A binder for this site on small ribosomal subunit protein bS6, from Candidatus Gottesmanbacteria, faced a problem of mixed chemistry. The strands exposed methionines and other hydrophobic side chains next to charged ones, while an adjoining loop presented a tyrosine. The binder had to cover the nonpolar surface without paying too much to strip water from the polar groups around it.

The target sequence was: MQRKYELMLVLRPDFGIEEKPIREFVKKVSGDREVVELTIMGKKRLAYTIKKQTEGVYVAVTIAGPALKVVELEKQFKQGTDVLRYLLIVKE

The starting design, an antibody Fv, was: VH: QVQLVQSGAEVKKPGASVKVSCKAFGYTFTDYAIHWVRQAPGQGLEWVGWILPEDGETKYAQKFQGRVTMTRDTSISTAYMELSRLRSDDTAVYYCARAPPLSFLVRFDVWGQGTMVTVSS VL: DIQMTQSPSSVSASVGDRVTIACRASQDIYKFLNWYQQRPGKAPQLLIYAASALQSGVPSRFSGSGSGTDFTLTINSLQPEDFATYYCQQSWDQLLTFGGGTKLEIK

The two are predicted to dock like this:
């Protein structure tokens, strides 16, 4: 079944704002799904401190393809150090 | 059921202080930020600040800096907002609301019932 | 601070009508925009977050749209319980701000 998602991420600040590394990370997260749109909003101060960071790199992504395993994705984000915050919205 | 229950109405004179409580039920208190938002009679909503219950970190709107103190007691799942040197234009309903601190954006998904604070001479 | 301007300040409508409420930000806030409903004498309730995502338990007759500076809340087939004041709120800046509100009244 094909699904469309909007995935919003806050990455650790030393990730930088260069498109290539961010797109590679997003492709890793999206797997065999298409990255329809990627917007790098830049480095911003966080509303709250998380993992000792006061700022992060904000990225919004539109993904289309096979359904995501949401529980596994969230587990990956919690266990890693790259993603400080996220929001996943199912479109369609 | 998830809810925030606030202390009762207060009547104060100018120059006094008020401390409003907000007790959390039905969820892990330390997993969410507590924000305070006020509403003067017939007026809109105004953000006051937040506290993170886990470590007590706070941030206040510039307008309230120096007059507001937010605290919490995690043993009873309760947040507090104290506003000092009260003026008549501090008359408002004061709400507490929770927000998920790990979310991409701050949003208030559960609100307390509000506490009316009246400041009159 | 980011100023949030709502229009109209009030609107009269009948049950079954389609109502549109606008919110404009003083700067680009991407999709960092939430909508709340406040019934008379009650606390606000979250309706829409991230400009267009429907909060759990909110009827599908509510929808939100927009990005950047211009946002819209739409209520399709207005119900008696929808007569309330609606607020937008930005979360782009650390210092959160609300719109001035739009009061929806029964005609």

All structures and effects on binding described here were computed, and none has been checked by experiment. Binder residues carry the prefix H: for the heavy chain or L: for the light chain, and residues without a prefix belong to the target. Numbering is sequential along each chain and follows no antibody scheme.

In the starting model, H:Ala33, H:His35, H:Trp50, H:Leu52, H:Pro101 and H:Val106 surrounded the target's Tyr48. H:Phe104 lay against the strands, and the light chain stretched from Lys44 and Arg45 across Met41 to Glu6 and Lys91. Each step edited the best design so far and was judged against it.

In the first step, predicted affinity for the target after H:S103W was greatly reduced. H:Ser103, in CDR-H3, had only grazed Arg85 and Tyr86. The tryptophan variant could not be placed reliably on the target, so there were no new contacts to interpret. One possibility was that the loop had room for a serine but not for a bulky indole ring. The starting design was kept.

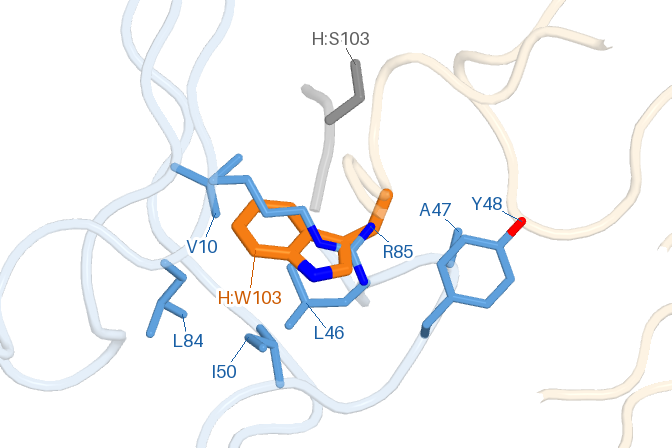
H:S103W is laid onto the earlier design's pose near Val10, Tyr48 and Arg85, with the old side chain gray, the new one orange and target residues blue. Here and below, any dashes link polar atoms that lie close in one sampled model; a bond that most other predictions lack is treated as absent in the text.

What H:L52V and L:Y30L did together, basically, was reduce predicted binding sharply. H:Leu52 in CDR-H2 had rested on Tyr48, while L:Tyr30 in CDR-L1 had hydrogen-bonded to Glu6 and lain against Met41 and Ala60. Both replacements were smaller, and leucine lacked the tyrosine hydroxyl. The variant gave no trustworthy binding geometry, and the loss could not be assigned to either edit alone. Both were dropped.

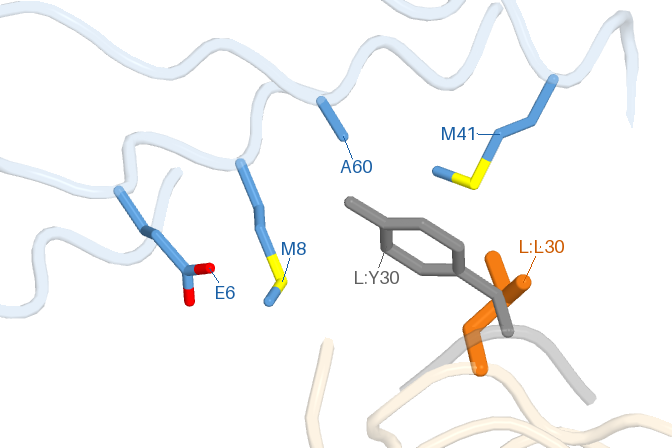
L:Y30L is shown with the target's Glu6, Met8, Met41 and Ala60.

The pair H:L105I and L:Y30R left modeled binding essentially unchanged. In CDR-H3, H:Ile105 reached Met8, whereas the leucine had only brushed Leu87. L:Arg30 lost the hydrogen bond to Glu6 but stayed against Met41. Arginine's long aliphatic stem may have stood in for the ring, or a gain at one position may have offset a loss at the other. Neither edit was carried forward.

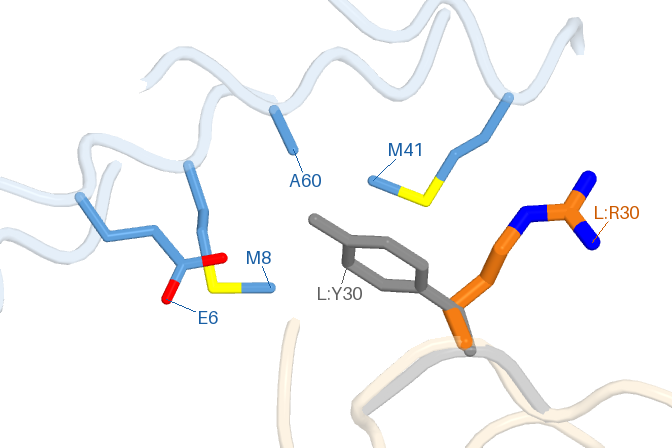
L:Y30R is shown with the target's Glu6, Met8, Met41 and Ala60.

As a variant of the starting design, L:W92E was predicted to be a weaker binder. L:Trp92 in CDR-L3 had covered Met41 and Lys44 and made a backbone hydrogen bond with the lysine. Glutamate still lay against Lys44 and formed a salt bridge with it, but lost the hydrogen bond and the methionine contact. The ion pair, competing with water, apparently could not repay the loss of a broad nonpolar face. Tryptophan stayed.

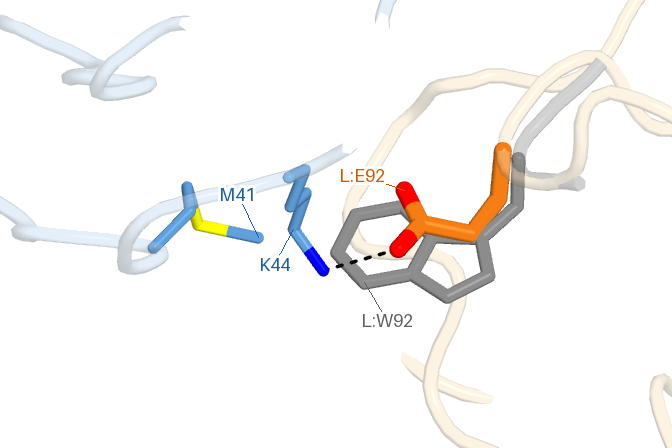
L:W92E is shown beside Met41 and Lys44.

Computed affinity after H:F104I was greatly improved. At this CDR-H3 position, phenylalanine had contacted Met8, Leu9, Val10, Met41, Tyr58 and Leu87. Isoleucine exchanged Met41 and Leu87 for Arg85 and Tyr86 and retained the rest, while L:Lys31 lost its contact with Met8. The compact, branched side chain probably fitted this hydrophobic patch better than the flat ring had. This variant became the best design so far.

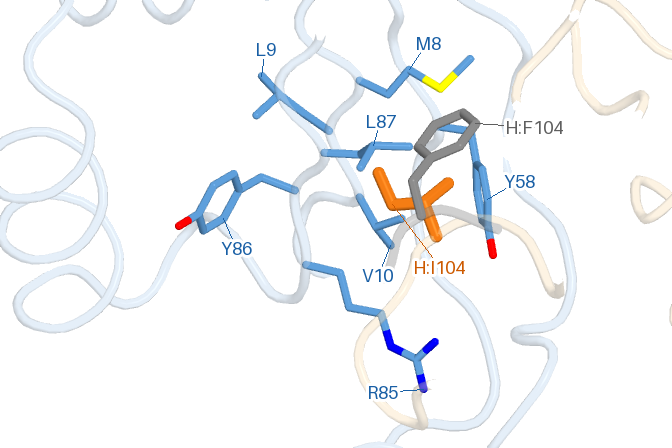
H:F104I is shown among Met8, Leu9, Val10, Tyr58, Arg85, Tyr86 and Leu87.

The effect of H:V106F combined with L:Q94Y was a large fall in predicted binding. H:Phe106 in CDR-H3 touched Ala47 as well as Tyr48, but Tyr48 lost its contact with H:Ala33 and its hydrogen bond with H:His35. In CDR-L3, L:Tyr94 met Ala47, giving up the glutamine's contact with Arg45 and its hydrogen bond to the Leu46 backbone. Two added rings may have crowded the target loop, although their separate effects were unknown. Both edits were discarded.

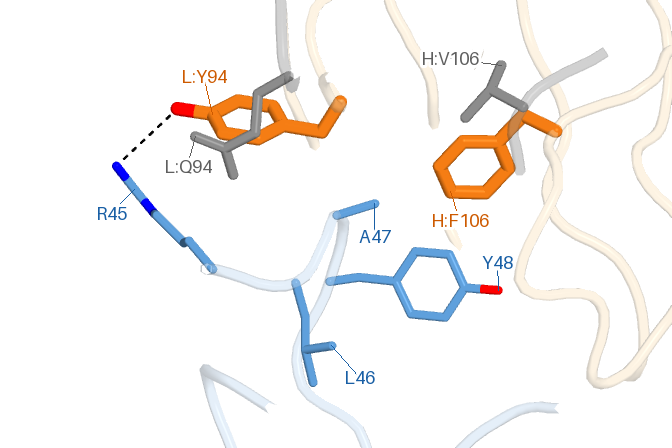
L:Q94Y and H:V106F are shown with Arg45, Leu46, Ala47 and Tyr48.

H:R107Y left predicted binding to the target about the same. H:Arg107 in CDR-H3 had made only glancing contact with Leu87, and the tyrosine found no consistent partner. Exchanging a charge for an aromatic ring seemed to matter little at this margin of the interface, and arginine was retained.

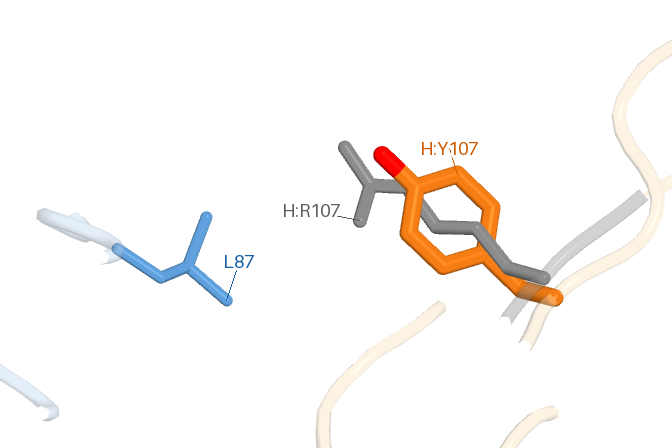
H:R107Y is shown with the target's Leu87.

Relative to the best design so far, L:Q94G was a weaker binder in the model. Glycine lost the glutamine's interactions with Arg45 and the Leu46 backbone. Elsewhere, L:Tyr30 left Thr39 for Met8, Ala60 and a hydrogen bond to Glu6, and the framework residue L:Tyr49 parted from Leu87. Removing a side chain both uncovers surface and frees the backbone, and either could have contributed. The edit was set aside.

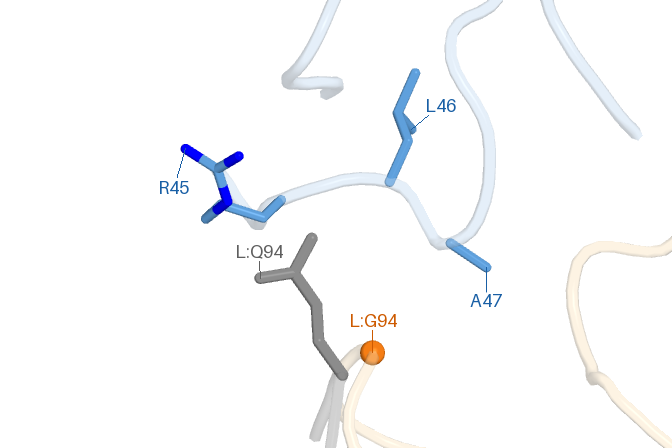
L:Q94G is shown beside Arg45, Leu46 and Ala47.

Expected affinity after H:E57D was essentially unchanged. H:Glu57 in CDR-H2 had scarcely reached Thr49, and aspartate, with the same charge but one methylene fewer, made no lasting contact. H:Ile104 picked up Leu87 without evident benefit. There had probably been little to lose by shortening this side chain, and the design kept its glutamate.

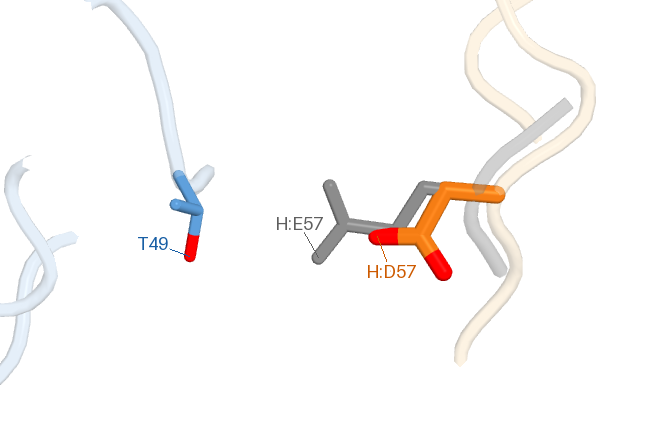
H:E57D is shown with the target's Thr49.

What L:Y30I did was cut predicted binding severely. In the best design so far, L:Tyr30 lay across Thr39 and Met41. Isoleucine reached only Met41, and the contacts of H:Ile104 with Leu9 and of L:Tyr49 with Leu87 also disappeared. Since the long arginine had been tolerated in an earlier pair, reach may have mattered more here than hydrophobicity alone. Tyrosine remained.

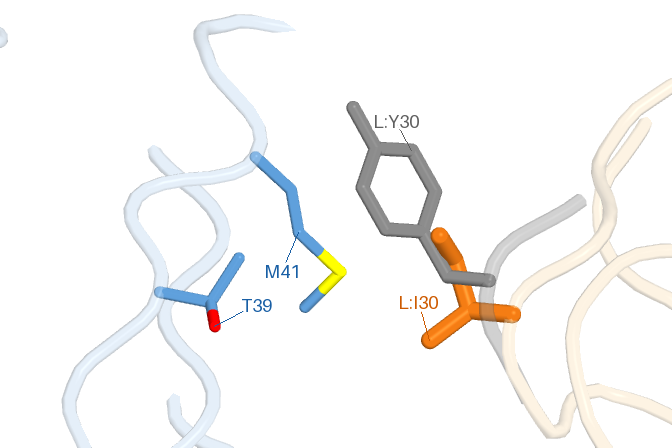
L:Y30I is shown beside Thr39 and Met41.

H:L102W made no appreciable difference to computed binding. H:Leu102 in CDR-H3 had skimmed Arg85, and tryptophan settled against it more fully. An indole can interact favorably with an arginine, but the added contact brought no evident advantage here, and the edit was not adopted.

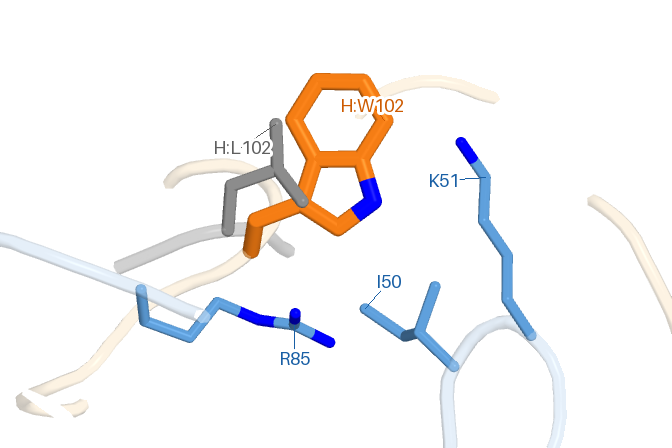
H:L102W is shown with Ile50, Lys51 and Arg85.

The variant carrying H:L102R and L:S52F was predicted to be a stronger binder. H:Arg102 lay against Arg85 despite their like charges. In CDR-L2, L:Phe52 replaced the serine's hydrogen bond to Lys91 with packing against Glu6, Ile89 and Lys91, while L:Tyr49 lost Leu87. The ring plausibly helped by covering Ile89 and the aliphatic parts of its charged neighbors, but this step did not separate the two edits. Both entered the best design so far.

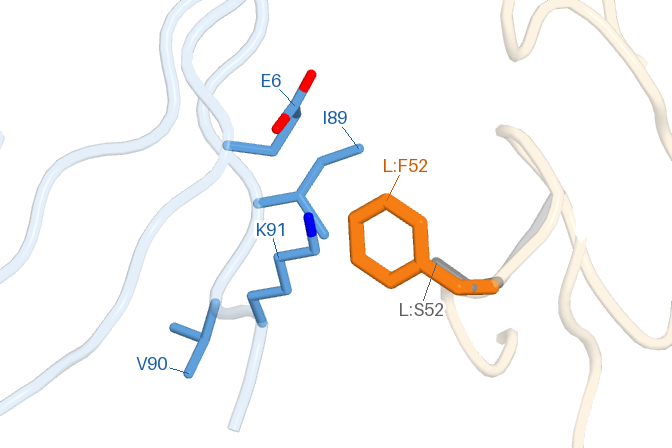
L:S52F is shown with Glu6, Ile89, Val90 and Lys91.

Modeled affinity after H:S103R was much reduced. The serine had by now been lightly touching Ala47 and Tyr48. Arginine formed no stable contact with the target, although H:Pro101 gained one with Tyr48. These changes did not explain so large a loss. Taken with the tryptophan result, it suggested that CDR-H3 needed a small residue here to hold its shape, and serine was kept.

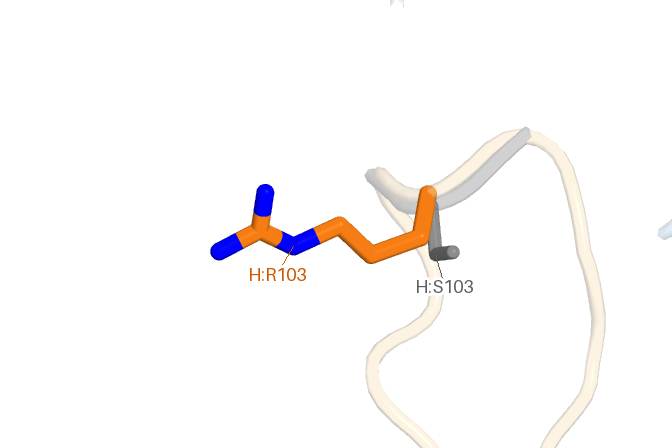
H:S103R is shown with no target residue near enough to be drawn.

The joint effect of L:K31S and L:W92V was to lower predicted binding steeply. L:Lys31 in CDR-L1 had formed a salt bridge with Glu6, though it also sat near the positive Lys91. Serine removed both interactions and merely grazed Met8. L:Val92 still touched Lys44 but lost Met41 and the backbone hydrogen bond, as glutamate had. New contacts of H:Leu105 with Leu87 and L:Tyr30 with Lys44 evidently did not compensate. Either edit could have contributed, and neither was kept.

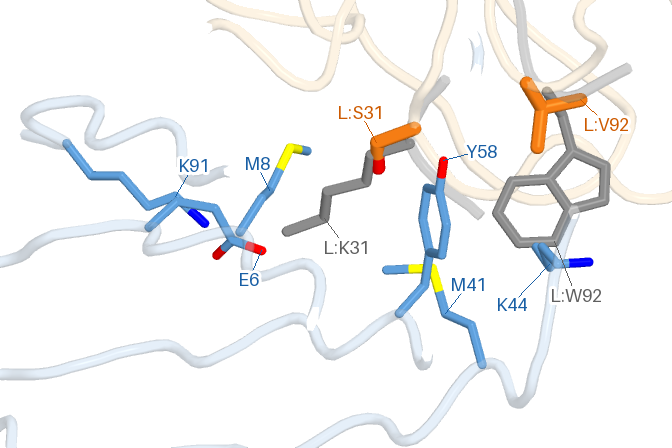
L:W92V and L:K31S are shown with Glu6, Met8, Met41, Lys44, Tyr58 and Lys91.

L:F52K weakened predicted binding to the target. The ring's packing against Glu6, Ile89 and Lys91 vanished, and the new lysine placed a positive charge close to Lys91, although L:Lys31 gained packing against Glu6. Lost nonpolar cover and charge repulsion were both plausible causes. Phenylalanine stayed, though this comparison with lysine did not establish how much it had added over serine.

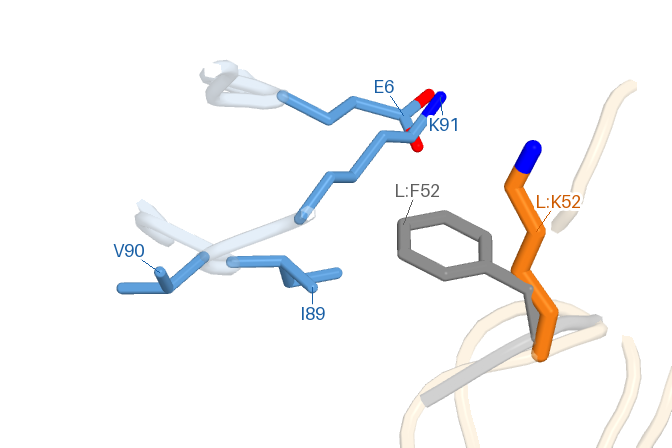
L:F52K is shown with Glu6, Ile89, Val90 and Lys91.

As a variant of the best design so far, L:Q94V was expected to bind about equally well. Valine only brushed Arg45, Leu46 and Ala47, and its side chain could not hydrogen-bond to the Leu46 backbone. That bond therefore appeared dispensable, and the earlier loss with glycine more likely reflected flexibility or the complete absence of a side chain. Glutamine was retained.

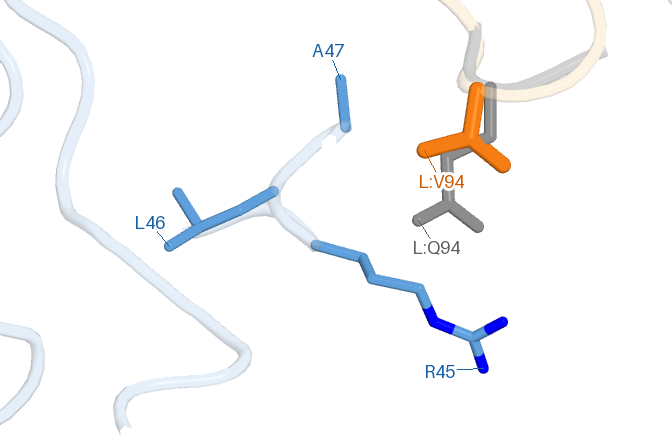
L:Q94V is shown beside Arg45, Leu46 and Ala47.

Predicted affinity after H:I104P was improved. Proline kept the isoleucine's contacts with Met8, Val10 and Leu87, and traded Leu9 and Tyr58 for Arg85 and Tyr86. Around it, H:Pro101 gained Tyr48, H:Leu105 gained Met8 and L:Trp92 gained Tyr58, while H:Arg102 left Arg85. Proline's ring restricts the backbone, so it may have held CDR-H3 in a suitable shape while still supplying a compact nonpolar surface. The edit was carried forward.

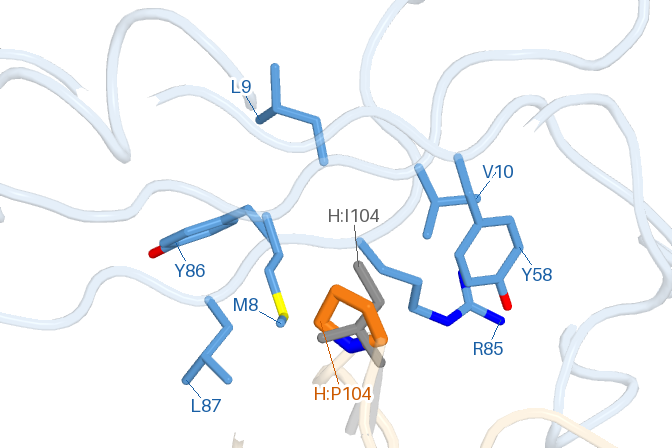
H:I104P is shown among Met8, Leu9, Val10, Tyr58, Arg85, Tyr86 and Leu87.

What L:Y30S did, in essence, was reduce modeled binding. Where tyrosine had covered Thr39 and Met41, serine hardly reached the methionine, and L:Trp92 lost its contact with Tyr58. A hydroxyl on a short side chain was apparently no substitute for the ring, which again pointed to a need for reach. The edit was rejected.

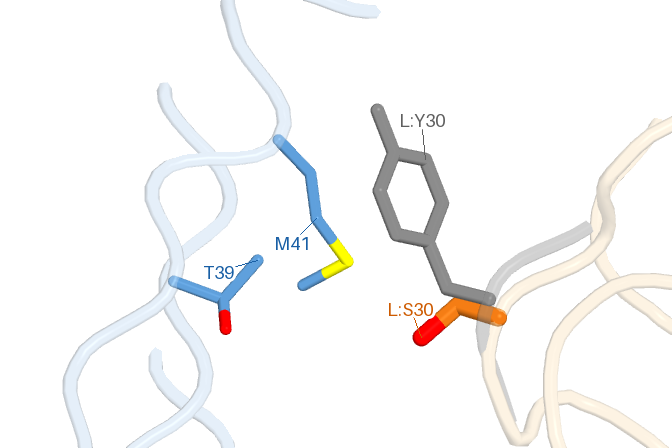
L:Y30S is shown beside Thr39 and Met41.

The best design overall differed from the start by H:L102R, H:F104P and L:S52F, and was predicted to bind far better, with a confidently modeled interface.

Its sequence was: VH: QVQLVQSGAEVKKPGASVKVSCKAFGYTFTDYAIHWVRQAPGQGLEWVGWILPEDGETKYAQKFQGRVTMTRDTSISTAYMELSRLRSDDTAVYYCARAPPRSPLVRFDVWGQGTMVTVSS VL: DIQMTQSPSSVSASVGDRVTIACRASQDIYKFLNWYQQRPGKAPQLLIYAAFALQSGVPSRFSGSGSGTDFTLTINSLQPEDFATYYCQQSWDQLLTFGGGTKLEIK

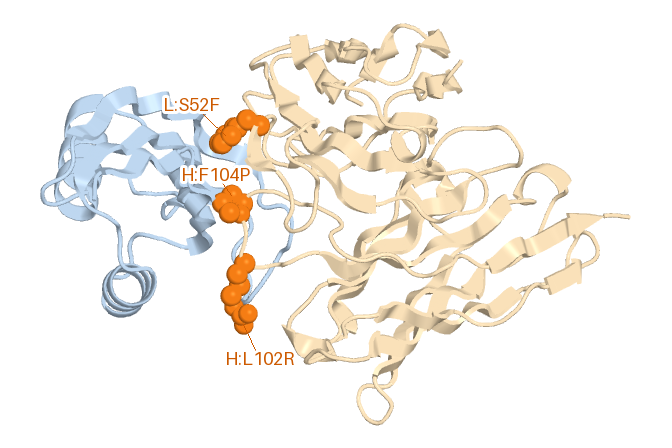
The whole final complex is shown with the target pale blue, the binder pale orange and the side chains that differ from the start as orange spheres.

Taken together, the predictions favored a compact nonpolar residue at H:104 against Met8, Val10 and their neighbors, with proline ahead of isoleucine and isoleucine well ahead of phenylalanine. On the light chain they favored broad aromatic side chains: L:Tyr30 over Thr39 and Met41, L:Trp92 over Met41, Lys44 and Tyr58, and L:Phe52 over Glu6, Ile89 and Lys91. The favored design also kept Tyr48 enclosed by H:Ala33, H:Trp50, H:Leu52, H:Pro101 and H:Val106, with a hydrogen bond to H:His35.

The models preferred a small serine at H:103, accepted glutamine or valine at L:94, and were indifferent to the single edits tried at H:57, H:102 and H:107. They argued against bulk at H:103, short side chains at L:30, glycine at L:94, lysine at L:52 beside Lys91, rings added together at H:106 and L:94, and giving up the packing of L:Trp92 for a salt bridge.